# Reading a nanobody interface on an opine dehydrogenase domain-containing protein

The starting design is a 120-residue nanobody (VHH) modelled against a patch of helices and loops on an opine dehydrogenase domain-containing protein from Eubacteriales.

Target sequence, possibly one domain of the protein: MEHVLCACTMFGEQAGSDTLEHYFVSTGFIDLLPLALEIAGELGLGNEEMIEAICKVADKCSIYPPIINRGAWFTKVYKEKLLEARADILVYKKCRR

Starting design: QWQLVESGGGLVQAGGSLRLSCTASGFTYDIFLMGWYRQTAGNEREWVALIFDVGIAVYADSVKGRFTISRDNAKNTVYLQMNSLKPEDTAVYYCTAYTLDSSGRTIQYWGQGTPVTVSS

The two are predicted to dock like this:
């Protein structure tokens, strides 16, 4: 069974245009990029995990949007999704070998 | 060896303007994001503005409408045009750059900082 990343599903498999800024602009979280960079840096994670995580955040936001404090909501949710993304990316890469 | 060299800081009266520059050299990996943080005595560094190599810029709320970040990719140079300066803009301004290493990890680099003082 083939594992598919959220980034691939959300935007399809697009050659040469899958960049950090593209996903943060497209998901509407570009204004929170400095916070996202800080959180990912604390966890030792890179742009690949950040991209997958922001797609997961966008999915959660479409169902459970923040009501009062968008920054606090994002801090909690993005950290959770970064850890999920790390795990999913490891499985995805193992399956494609 | 990599370098980030800032210039353009100094003393200015409130309401005045300054233009900061930062030139990157000697980097092994492409710089995908550059910009500025600032730090006042006794506080943590705070972001001011960041700009991607494709020209998309992000600003802190406290500087929106007053500061403009721009980038010259051919020169690996980022500029911060600071207008309508206020005494609360007084800080050491640090240039920063972000690269990806060969493993895809994001690495952040810092300049030495350039002091800006806005007198009332």
């Amino acid at each position: 069974m083939e594992h598919v990343l959220c980034a691939c599903t959300m935007f399809g498999e697009q050659a040469g245009s899958d960049t950090l800024e593209h996903y943060f602009v497209s998901t509407g979280f570009i204004d929170l990029l400095p916070l996202a960079l800080e959180i990912a840096g604390e966890l030792g994670l890179g742009n690949e995990e950040m991209i997958e995580a922001i797609c997961k955040v966008a999915d959660k936001c479409s169902i459970y949007p923040p009501i009062i404090n968008r920054g606090a909501w994002f801090t909690k949710v993005y950290k959770e999704k970064l850890l999920e993304a790390r795990a999913d990316i490891l499985v995805y890469k193992k399956c494609r070998r | 060896q990599w370098q980030l060299v800032e210039s353009g800081g100094g003393l200015v009266q409130a309401g005045g303007s300054l233009r900061l520059s930062c030139t990157a050299s000697g980097f092994t990996y492409d710089i995908f994001l550059m910009g500025w943080y600032r730090q006042t005595a006794g506080n943590e560094r705070e972001w001011v503005a960041l700009i991607f190599d494709v020209g998309i810029a992000v600003y802190a709320d406290s500087v929106k409408g007053r500061f403009t970040i721009s980038r010259d990719n051919a020169k690996n140079t980022v500029y911060l045009q600071m207008n309508s300066l206020k005494p609360e803009d007084t800080a050491v301004y640090y240039c920063t750059a972000y690269t990806l290493d060969s493993s895809g990890r994001t690495i952040q680099y810092w300049g030495q900082g350039t002091p800006v003082t806005v007198s009332s």

Residues are numbered sequentially along each chain, not by an antibody scheme. The binder's framework Trp47 and CDR2 Leu50 rest on target Pro34. Further along CDR2, Phe52, Val54 and Ile56 gather around target Glu21, and Val58 meets target Ile30. In CDR3, Tyr98 lies against target Leu37, while Leu100 and Thr106 engage target Asn47.

Every structure and binding outcome here is computed, not measured. Each trial alters the running best, initially the starting design, and is compared with it.

## Trial 1: Val58→Tyr

Should Val58→Tyr go into the affinity-maturation round?

Prediction: No; it is expected to undermine binding severely. Val58 in CDR2 sits against target Ile30, and with tyrosine the binder cannot be placed reliably. A large aromatic ring may not fit where the compact valine does.

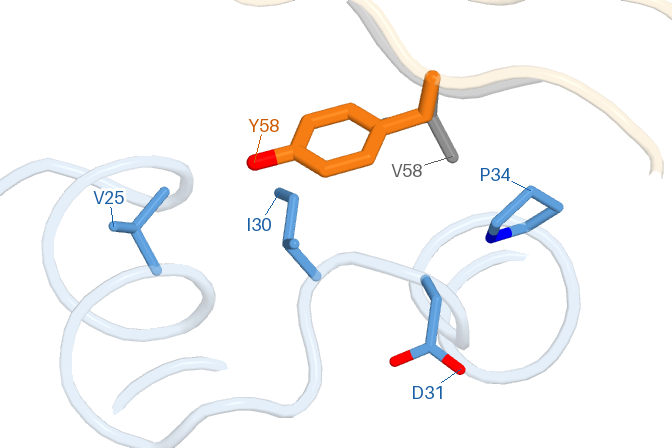
Val58→Tyr laid onto the earlier pose, with the old side chain gray, the new one orange, and target Val25, Ile30, Asp31 and Pro34 blue. Dashes in these pictures mark polar contacts in a single prediction; the text goes by what most predictions agree on, which may be fewer bonds.

## Trial 2: Asp53→Gly and Tyr98→Leu

How is binding affected by Asp53→Gly with Tyr98→Leu?

Prediction: Very negatively, as modelled. Asp53 in CDR2 lies near the like-charged target Glu21, and Tyr98 in CDR3 covers target Leu37. The variant has no dependable binding position. Glycine may loosen CDR2, or leucine may cover less than the ring did, but neither change is isolated.

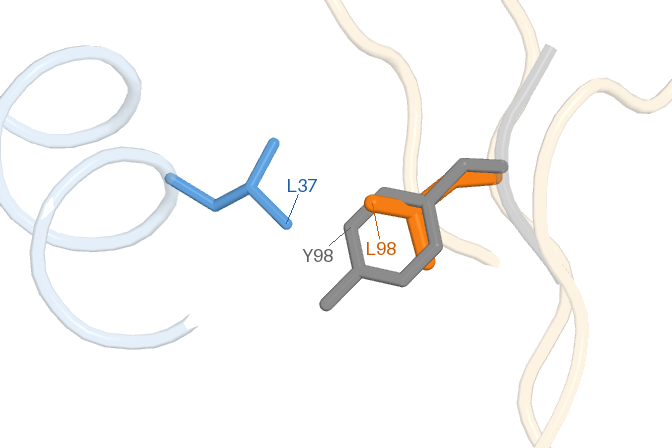
Tyr98→Leu laid onto the earlier pose, beside target Leu37.

## Trial 3: Thr106→Val

If the running best acquires Thr106→Val, which direction does binding move?

Prediction: Probably nowhere; computed binding stays about flat, and the change is not kept. Valine lacks threonine's hydroxyl, and this CDR3 position trades its hydrogen bond to target Asn47 for faint contacts with target Leu20, Leu37, Gly46, Asn47 and Met50. Binder Gly104 gains a backbone hydrogen bond with Asn47, which may compensate.

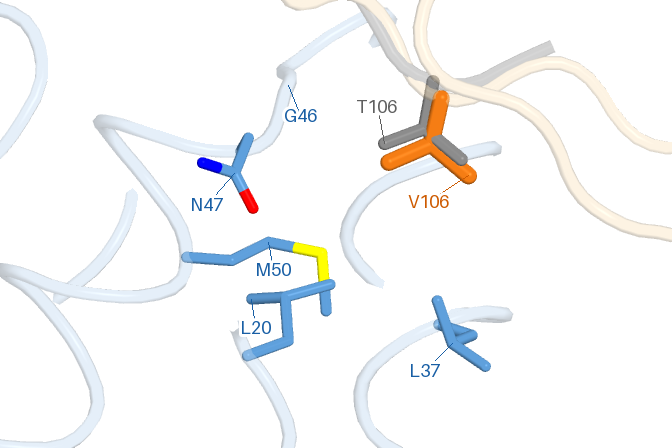
Thr106→Val among target Leu20, Leu37, Gly46, Asn47 and Met50.

## Trial 4: Phe32→Asn

Does Phe32→Asn reduce the binder's affinity for the target?

Prediction: Yes, predicted affinity falls sharply. Phe32 in CDR1 only grazes target Leu20 and Asn47, yet asparagine leaves the binder's placement uncertain. Such light contacts do not explain the loss; the ring may help support the binder's own loops.

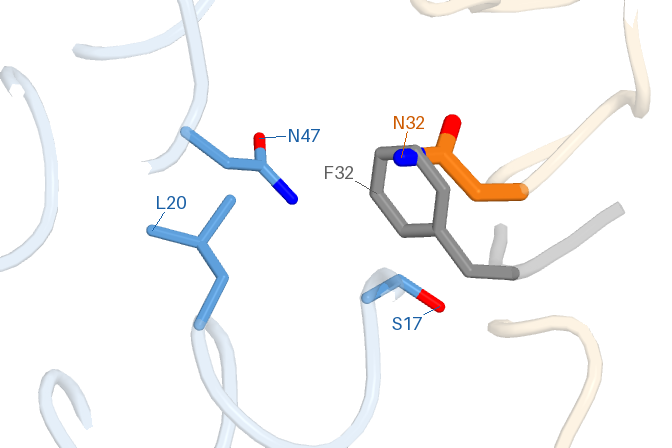
Phe32→Asn near target Ser17, Leu20 and Asn47.

## Trial 5: Phe52→Met

What consequence does Phe52→Met have for target engagement?

Prediction: Much weaker engagement is expected. Phe52 in CDR2 presses against target Glu21 and Leu33, and no convincing complex emerges with methionine. Since both side chains are hydrophobic, the site probably depends on the flat, rigid shape of the ring.

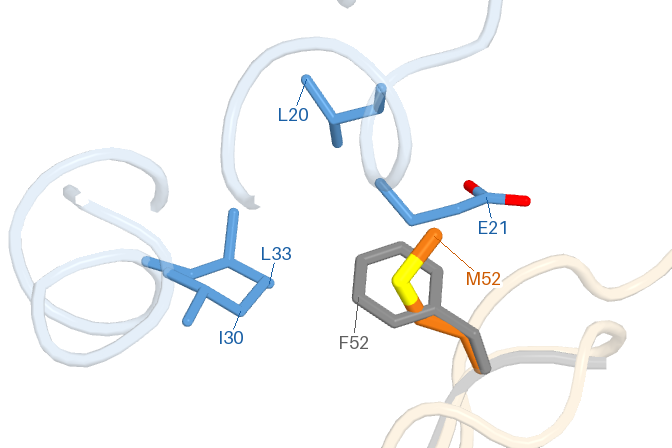
Phe52→Met laid onto the earlier pose, with target Leu20, Glu21, Ile30 and Leu33.

## Trial 6: Asp53→His

Is Asp53→His likely to strengthen binding?

Prediction: No, it is modelled as roughly neutral, so Asp53 stays. Histidine removes a negative CDR2 charge near target Glu21 but finds no consistent contact of its own. The apparent repulsion probably costs little.

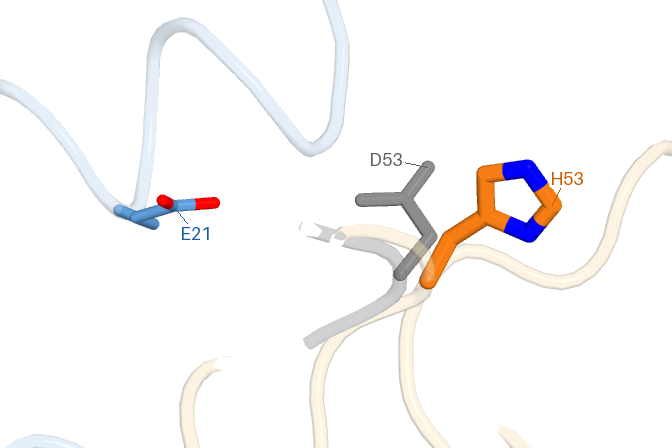
Asp53→His near target Glu21.

## Trial 7: Arg105→Asn and Thr106→Asp

Should Arg105→Asn and Thr106→Asp go into the affinity-maturation round?

Prediction: No; the pair is predicted to undermine binding badly. In CDR3, Arg105 brushes target Gly44 and Gly46, and Thr106 hydrogen-bonds to target Asn47. The variant cannot be positioned with confidence. Aspartate may be costly to bury near target Leu37 and Met50, though either change could be responsible.

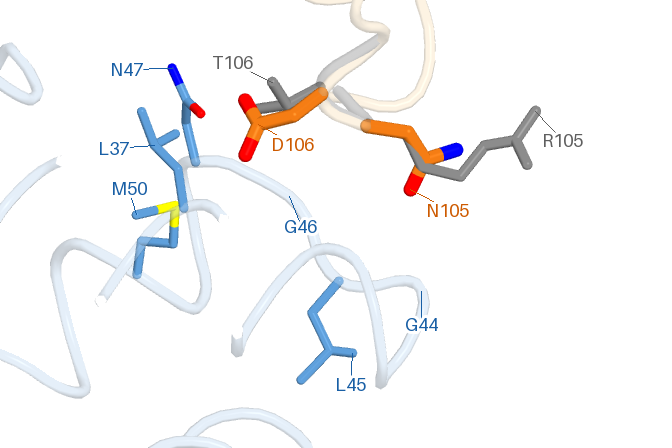
Arg105→Asn and Thr106→Asp laid onto the earlier pose, with target Leu37, Gly44 to Asn47, and Met50.

## Trial 8: Val58→Leu

How is binding affected by Val58→Leu?

Prediction: Negatively; modelled binding weakens. Leucine keeps this CDR2 position's contact with target Ile30 and also reaches target Leu33, but binder Val54 loses its hold on target Glu21. The longer side chain may shift the loop, so an added contact need not be a net gain.

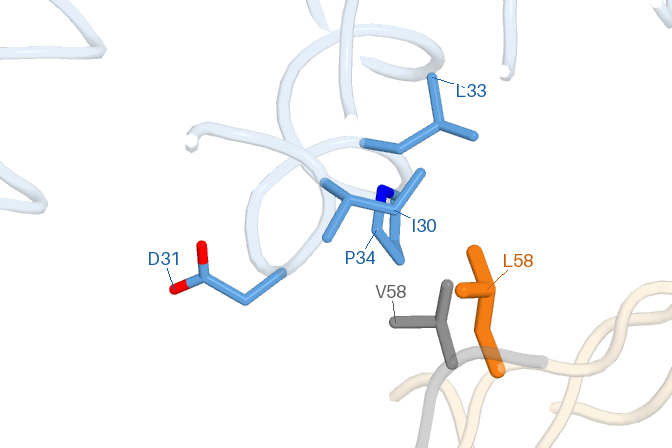
Val58→Leu with target Ile30, Asp31, Leu33 and Pro34.

## Trial 9: Leu100→Phe

If the running best acquires Leu100→Phe, which direction does binding move?

Prediction: Upward, most likely; computed binding improves, and this variant becomes the running best. Both side chains lie against target Asn47 from CDR3, while binder Thr106 loses its hydrogen bond to that residue. The ring may offer a broader surface, but the contacts alone do not explain the gain.

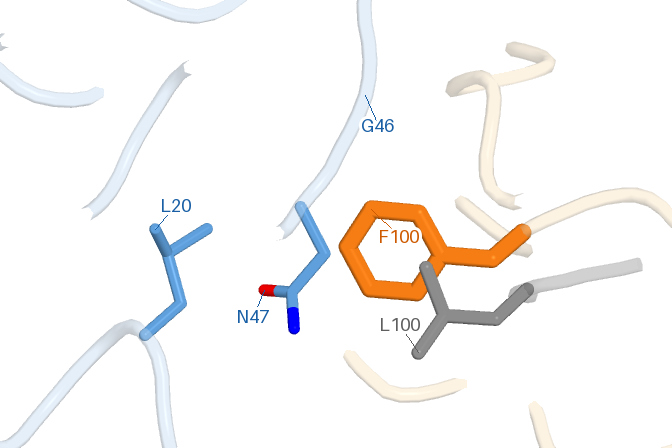
Leu100→Phe with target Leu20, Gly46 and Asn47.

## Trial 10: Phe52→Asn and Ile56→Asn

Do Phe52→Asn and Ile56→Asn reduce the binder's affinity?

Prediction: Yes, expected affinity drops steeply. Phe52 now touches target Glu21, Ile30 and Leu33, and Ile56 also leans on Glu21. With both asparagines, no trustworthy arrangement appears. Small polar amides probably cannot replace this hydrophobic face of CDR2, although the trial does not apportion the loss.

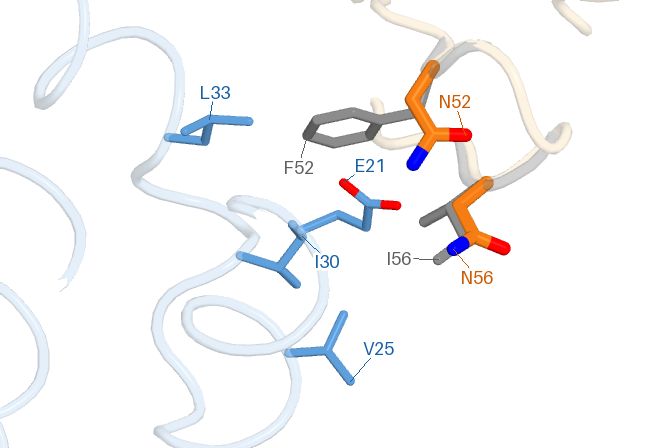
Phe52→Asn and Ile56→Asn laid onto the earlier pose, with target Glu21, Val25, Ile30 and Leu33.

## Trial 11: Phe100→Asn and Arg105→Val

What consequence do Phe100→Asn and Arg105→Val have for target engagement?

Prediction: Little change is expected, and the pair is not kept. In CDR3, Asn100 only skims target Asn47, where the ring rested, and Val105 meets target Gly44 as arginine did. Binder Thr106 regains its hydrogen bond to Asn47, while binder Phe52 loses contact with target Ile30. Gains and losses may cancel, so a ring at position 100 does not appear essential.

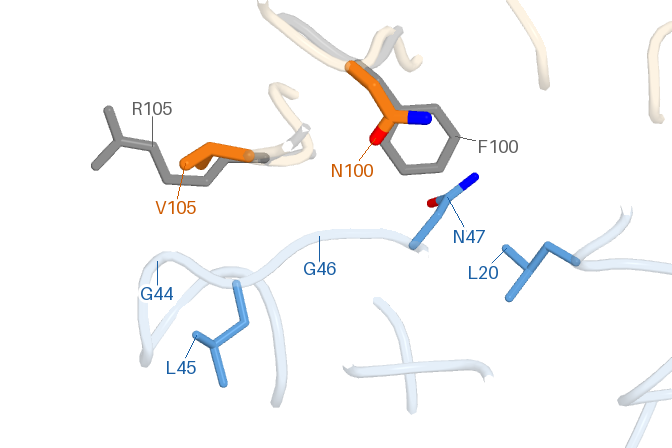
Phe100→Asn and Arg105→Val with target Leu20 and Gly44 to Asn47.

## Trial 12: Val58→Tyr

With Phe100 in the binder, is Val58→Tyr likely to strengthen binding?

Prediction: No, it is predicted to weaken it greatly. Valine's contact with target Ile30 again gives way to an uncertain complex. As in trial 1, crowding is a plausible cause, and the altered CDR3 offers no rescue.

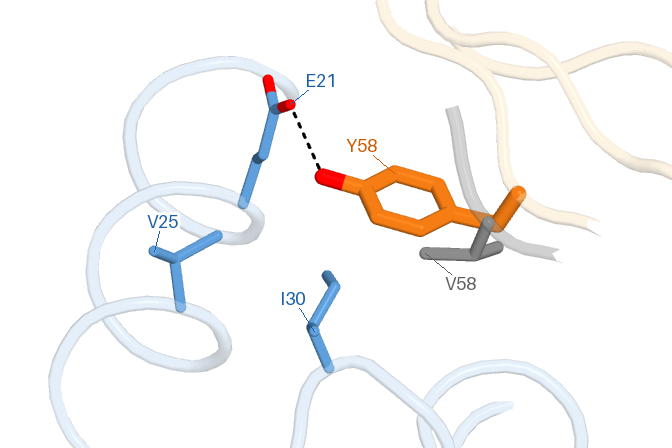
Val58→Tyr with target Glu21, Val25 and Ile30.

## Trial 13: Leu50→Asp and Val54→Asn

Should Leu50→Asp and Val54→Asn go into the affinity-maturation round?

Prediction: No; modelled binding suffers heavily. In CDR2, Leu50 rests on target Pro34 and Val54 on target Glu21, whereas the variant finds no reliable fit. A charge against proline's nonpolar ring is probably unfavorable, but neither change is tested alone.

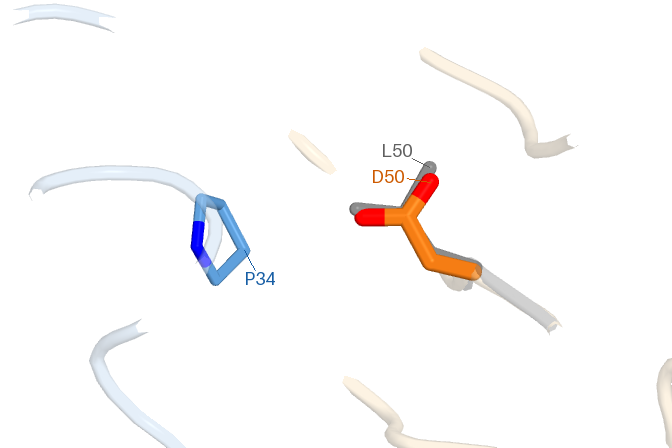
Leu50→Asp laid onto the earlier pose, beside target Pro34.

## Trial 14: Leu33→Trp

How is binding affected by Leu33→Trp in the binder?

Prediction: Negatively, with a large computed loss. The binder's Leu33, in CDR1, lightly touches the target's Leu33 and Leu37. With tryptophan, the binding geometry becomes uncertain. Light contact need not mean spare room, and the bulky indole may crowd the interface.

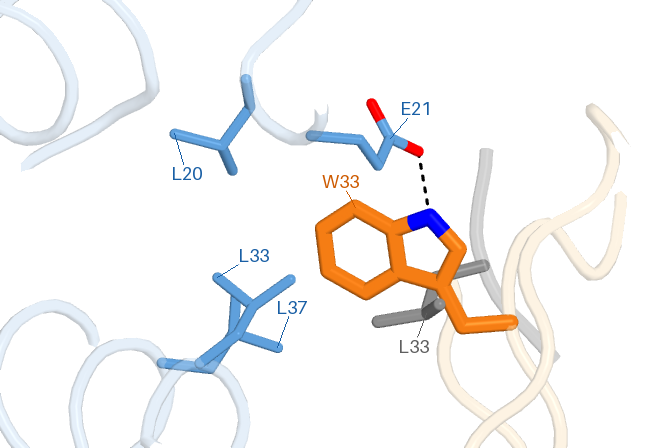
Binder Leu33→Trp with target Leu20, Glu21, Leu33 and Leu37.

## Trial 15: Leu33→Trp and Tyr98→Leu

If the running best acquires Leu33→Trp and Tyr98→Leu, which direction does binding move?

Prediction: Far downward, as modelled. Binder Leu33 and Tyr98 both border target Leu37, and the variant has no well-defined placement. Shrinking one neighbor could in principle make room for enlarging the other, but Leu98 does not rescue the tryptophan.

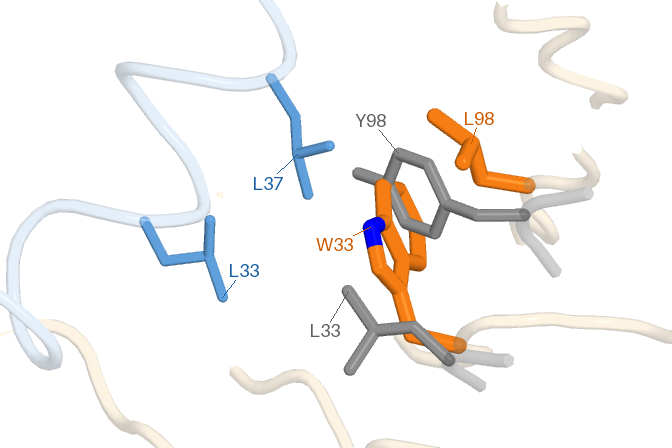
Binder Leu33→Trp and Tyr98→Leu with target Leu33 and Leu37.

## Trial 16: Phe52→Asn

Does Phe52→Asn alone reduce the binder's affinity?

Prediction: Yes, predicted affinity decreases greatly. Without the ring against target Glu21, Ile30 and Leu33, the binder cannot be seated confidently, even with Ile56 intact. Together with the methionine result, this suggests a need for a broad aromatic surface here.

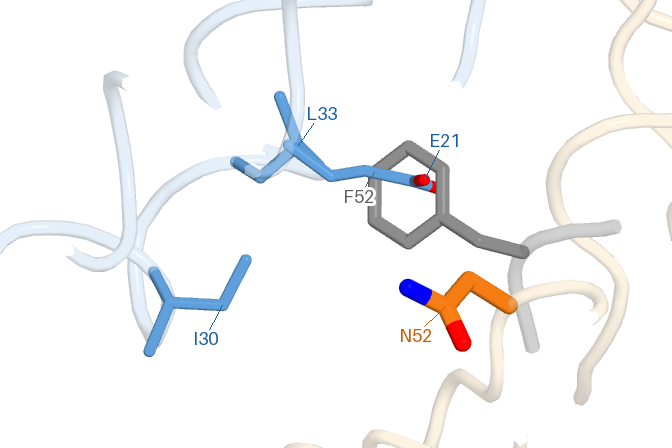
Phe52→Asn with target Glu21, Ile30 and Leu33.

## Trial 17: Ile56→Leu and Val58→Ile

What consequence do Ile56→Leu and Val58→Ile have for target engagement?

Prediction: Stronger engagement is expected, and both changes join Phe100 in the running best. In CDR2, Leu56 keeps the contact with target Glu21 and adds target Ile30, while position 58 shifts from Ile30 to target Pro34. The pair may fit this largely hydrophobic patch more closely, but neither can be credited separately.

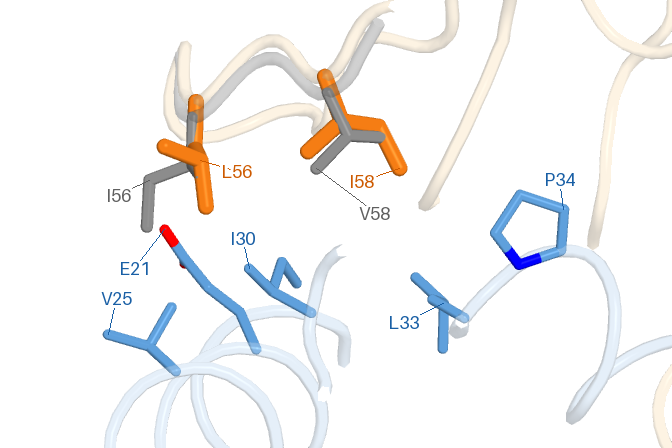
Ile56→Leu and Val58→Ile with target Glu21, Val25, Ile30, Leu33 and Pro34.

## Trial 18: Thr106→Val

With Leu56, Ile58 and Phe100 in the binder, is Thr106→Val likely to strengthen binding?

Prediction: Yes, modelled binding strengthens, and this variant becomes the running best. Thr106 by now only grazes target Leu37, Leu45, Gly46 and Met50. Valine nestles against target Ala40 and forms a backbone-to-backbone hydrogen bond with Leu45. The same change is neutral in trial 3, perhaps because threonine there still has a hydrogen bond to target Asn47 to lose.

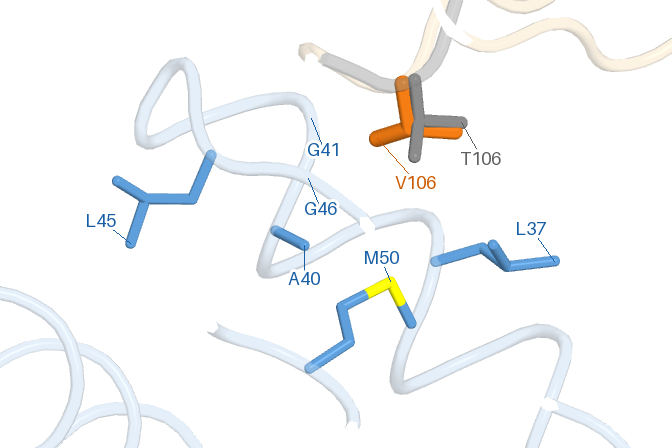
Thr106→Val with target Leu37, Ala40, Gly41, Leu45, Gly46 and Met50.

## Trial 19: Val106→Asp

Should Val106→Asp go into the affinity-maturation round?

Prediction: No; it is expected to undermine binding severely. Val106 holds CDR3 against target Ala40 and Leu45, and aspartate yields no credible complex. Its backbone could make the same hydrogen bond, so the likelier problem is a charged side chain in nonpolar surroundings.

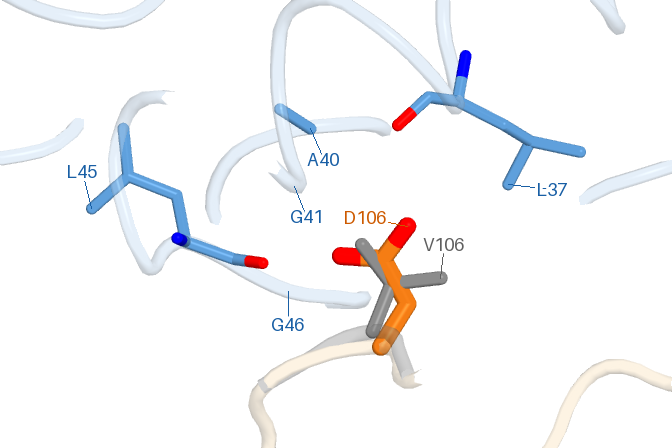
Val106→Asp laid onto the earlier pose, with target Leu37, Ala40, Gly41, Leu45 and Gly46.

## What this target wants from a binder

The best design in the series carries Ile56→Leu, Val58→Ile, Leu100→Phe and Thr106→Val. It is predicted to bind far better than the start, with a confidently modelled interface.

Final design: QWQLVESGGGLVQAGGSLRLSCTASGFTYDIFLMGWYRQTAGNEREWVALIFDVGLAIYADSVKGRFTISRDNAKNTVYLQMNSLKPEDTAVYYCTAYTFDSSGRVIQYWGQGTPVTVSS

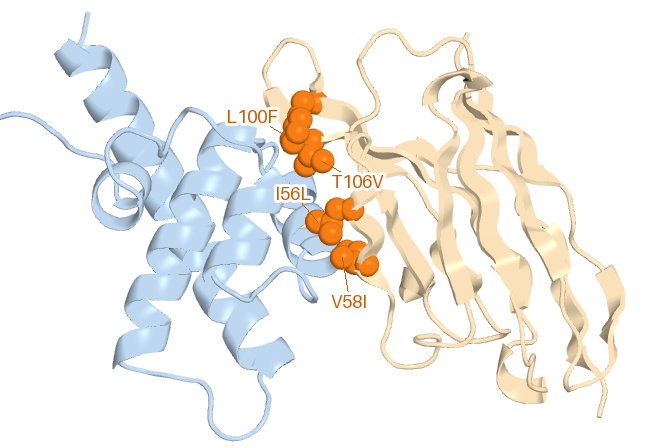
The whole final complex, with the target pale blue, the binder pale orange, and side chains that differ from the start as orange spheres.

The predictions favor a closely fitted, mostly hydrophobic CDR2 over target Glu21, Ile30, Leu33 and Pro34. Binder position 52 prefers phenylalanine to either alternative tried. Position 58 seems to suit a compact, beta-branched side chain, with Ile58 alongside Leu56 ranking best. Binder Trp47 and Leu50 cover target Pro34, Val54 meets target Glu21, and Phe32 and Tyr98 lie against target Leu37, although of these only Phe32 is tested alone.

CDR3 follows the target loop from Gly44 to Asn47, making backbone hydrogen bonds through binder Gly104 and Val106. Here the predictions favor phenylalanine over leucine at position 100 and, once the other kept changes are present, a small nonpolar valine at 106 against target Ala40.

They disfavor tyrosine or leucine at binder position 58, tryptophan at 33, loss of the ring at 32 or 52, and aspartate at 106. Replacing the like-charged Asp53 with histidine brings no predicted benefit. Overall, the predictions favor keeping the aromatic contacts and making modest adjustments to the hydrophobic shapes around them.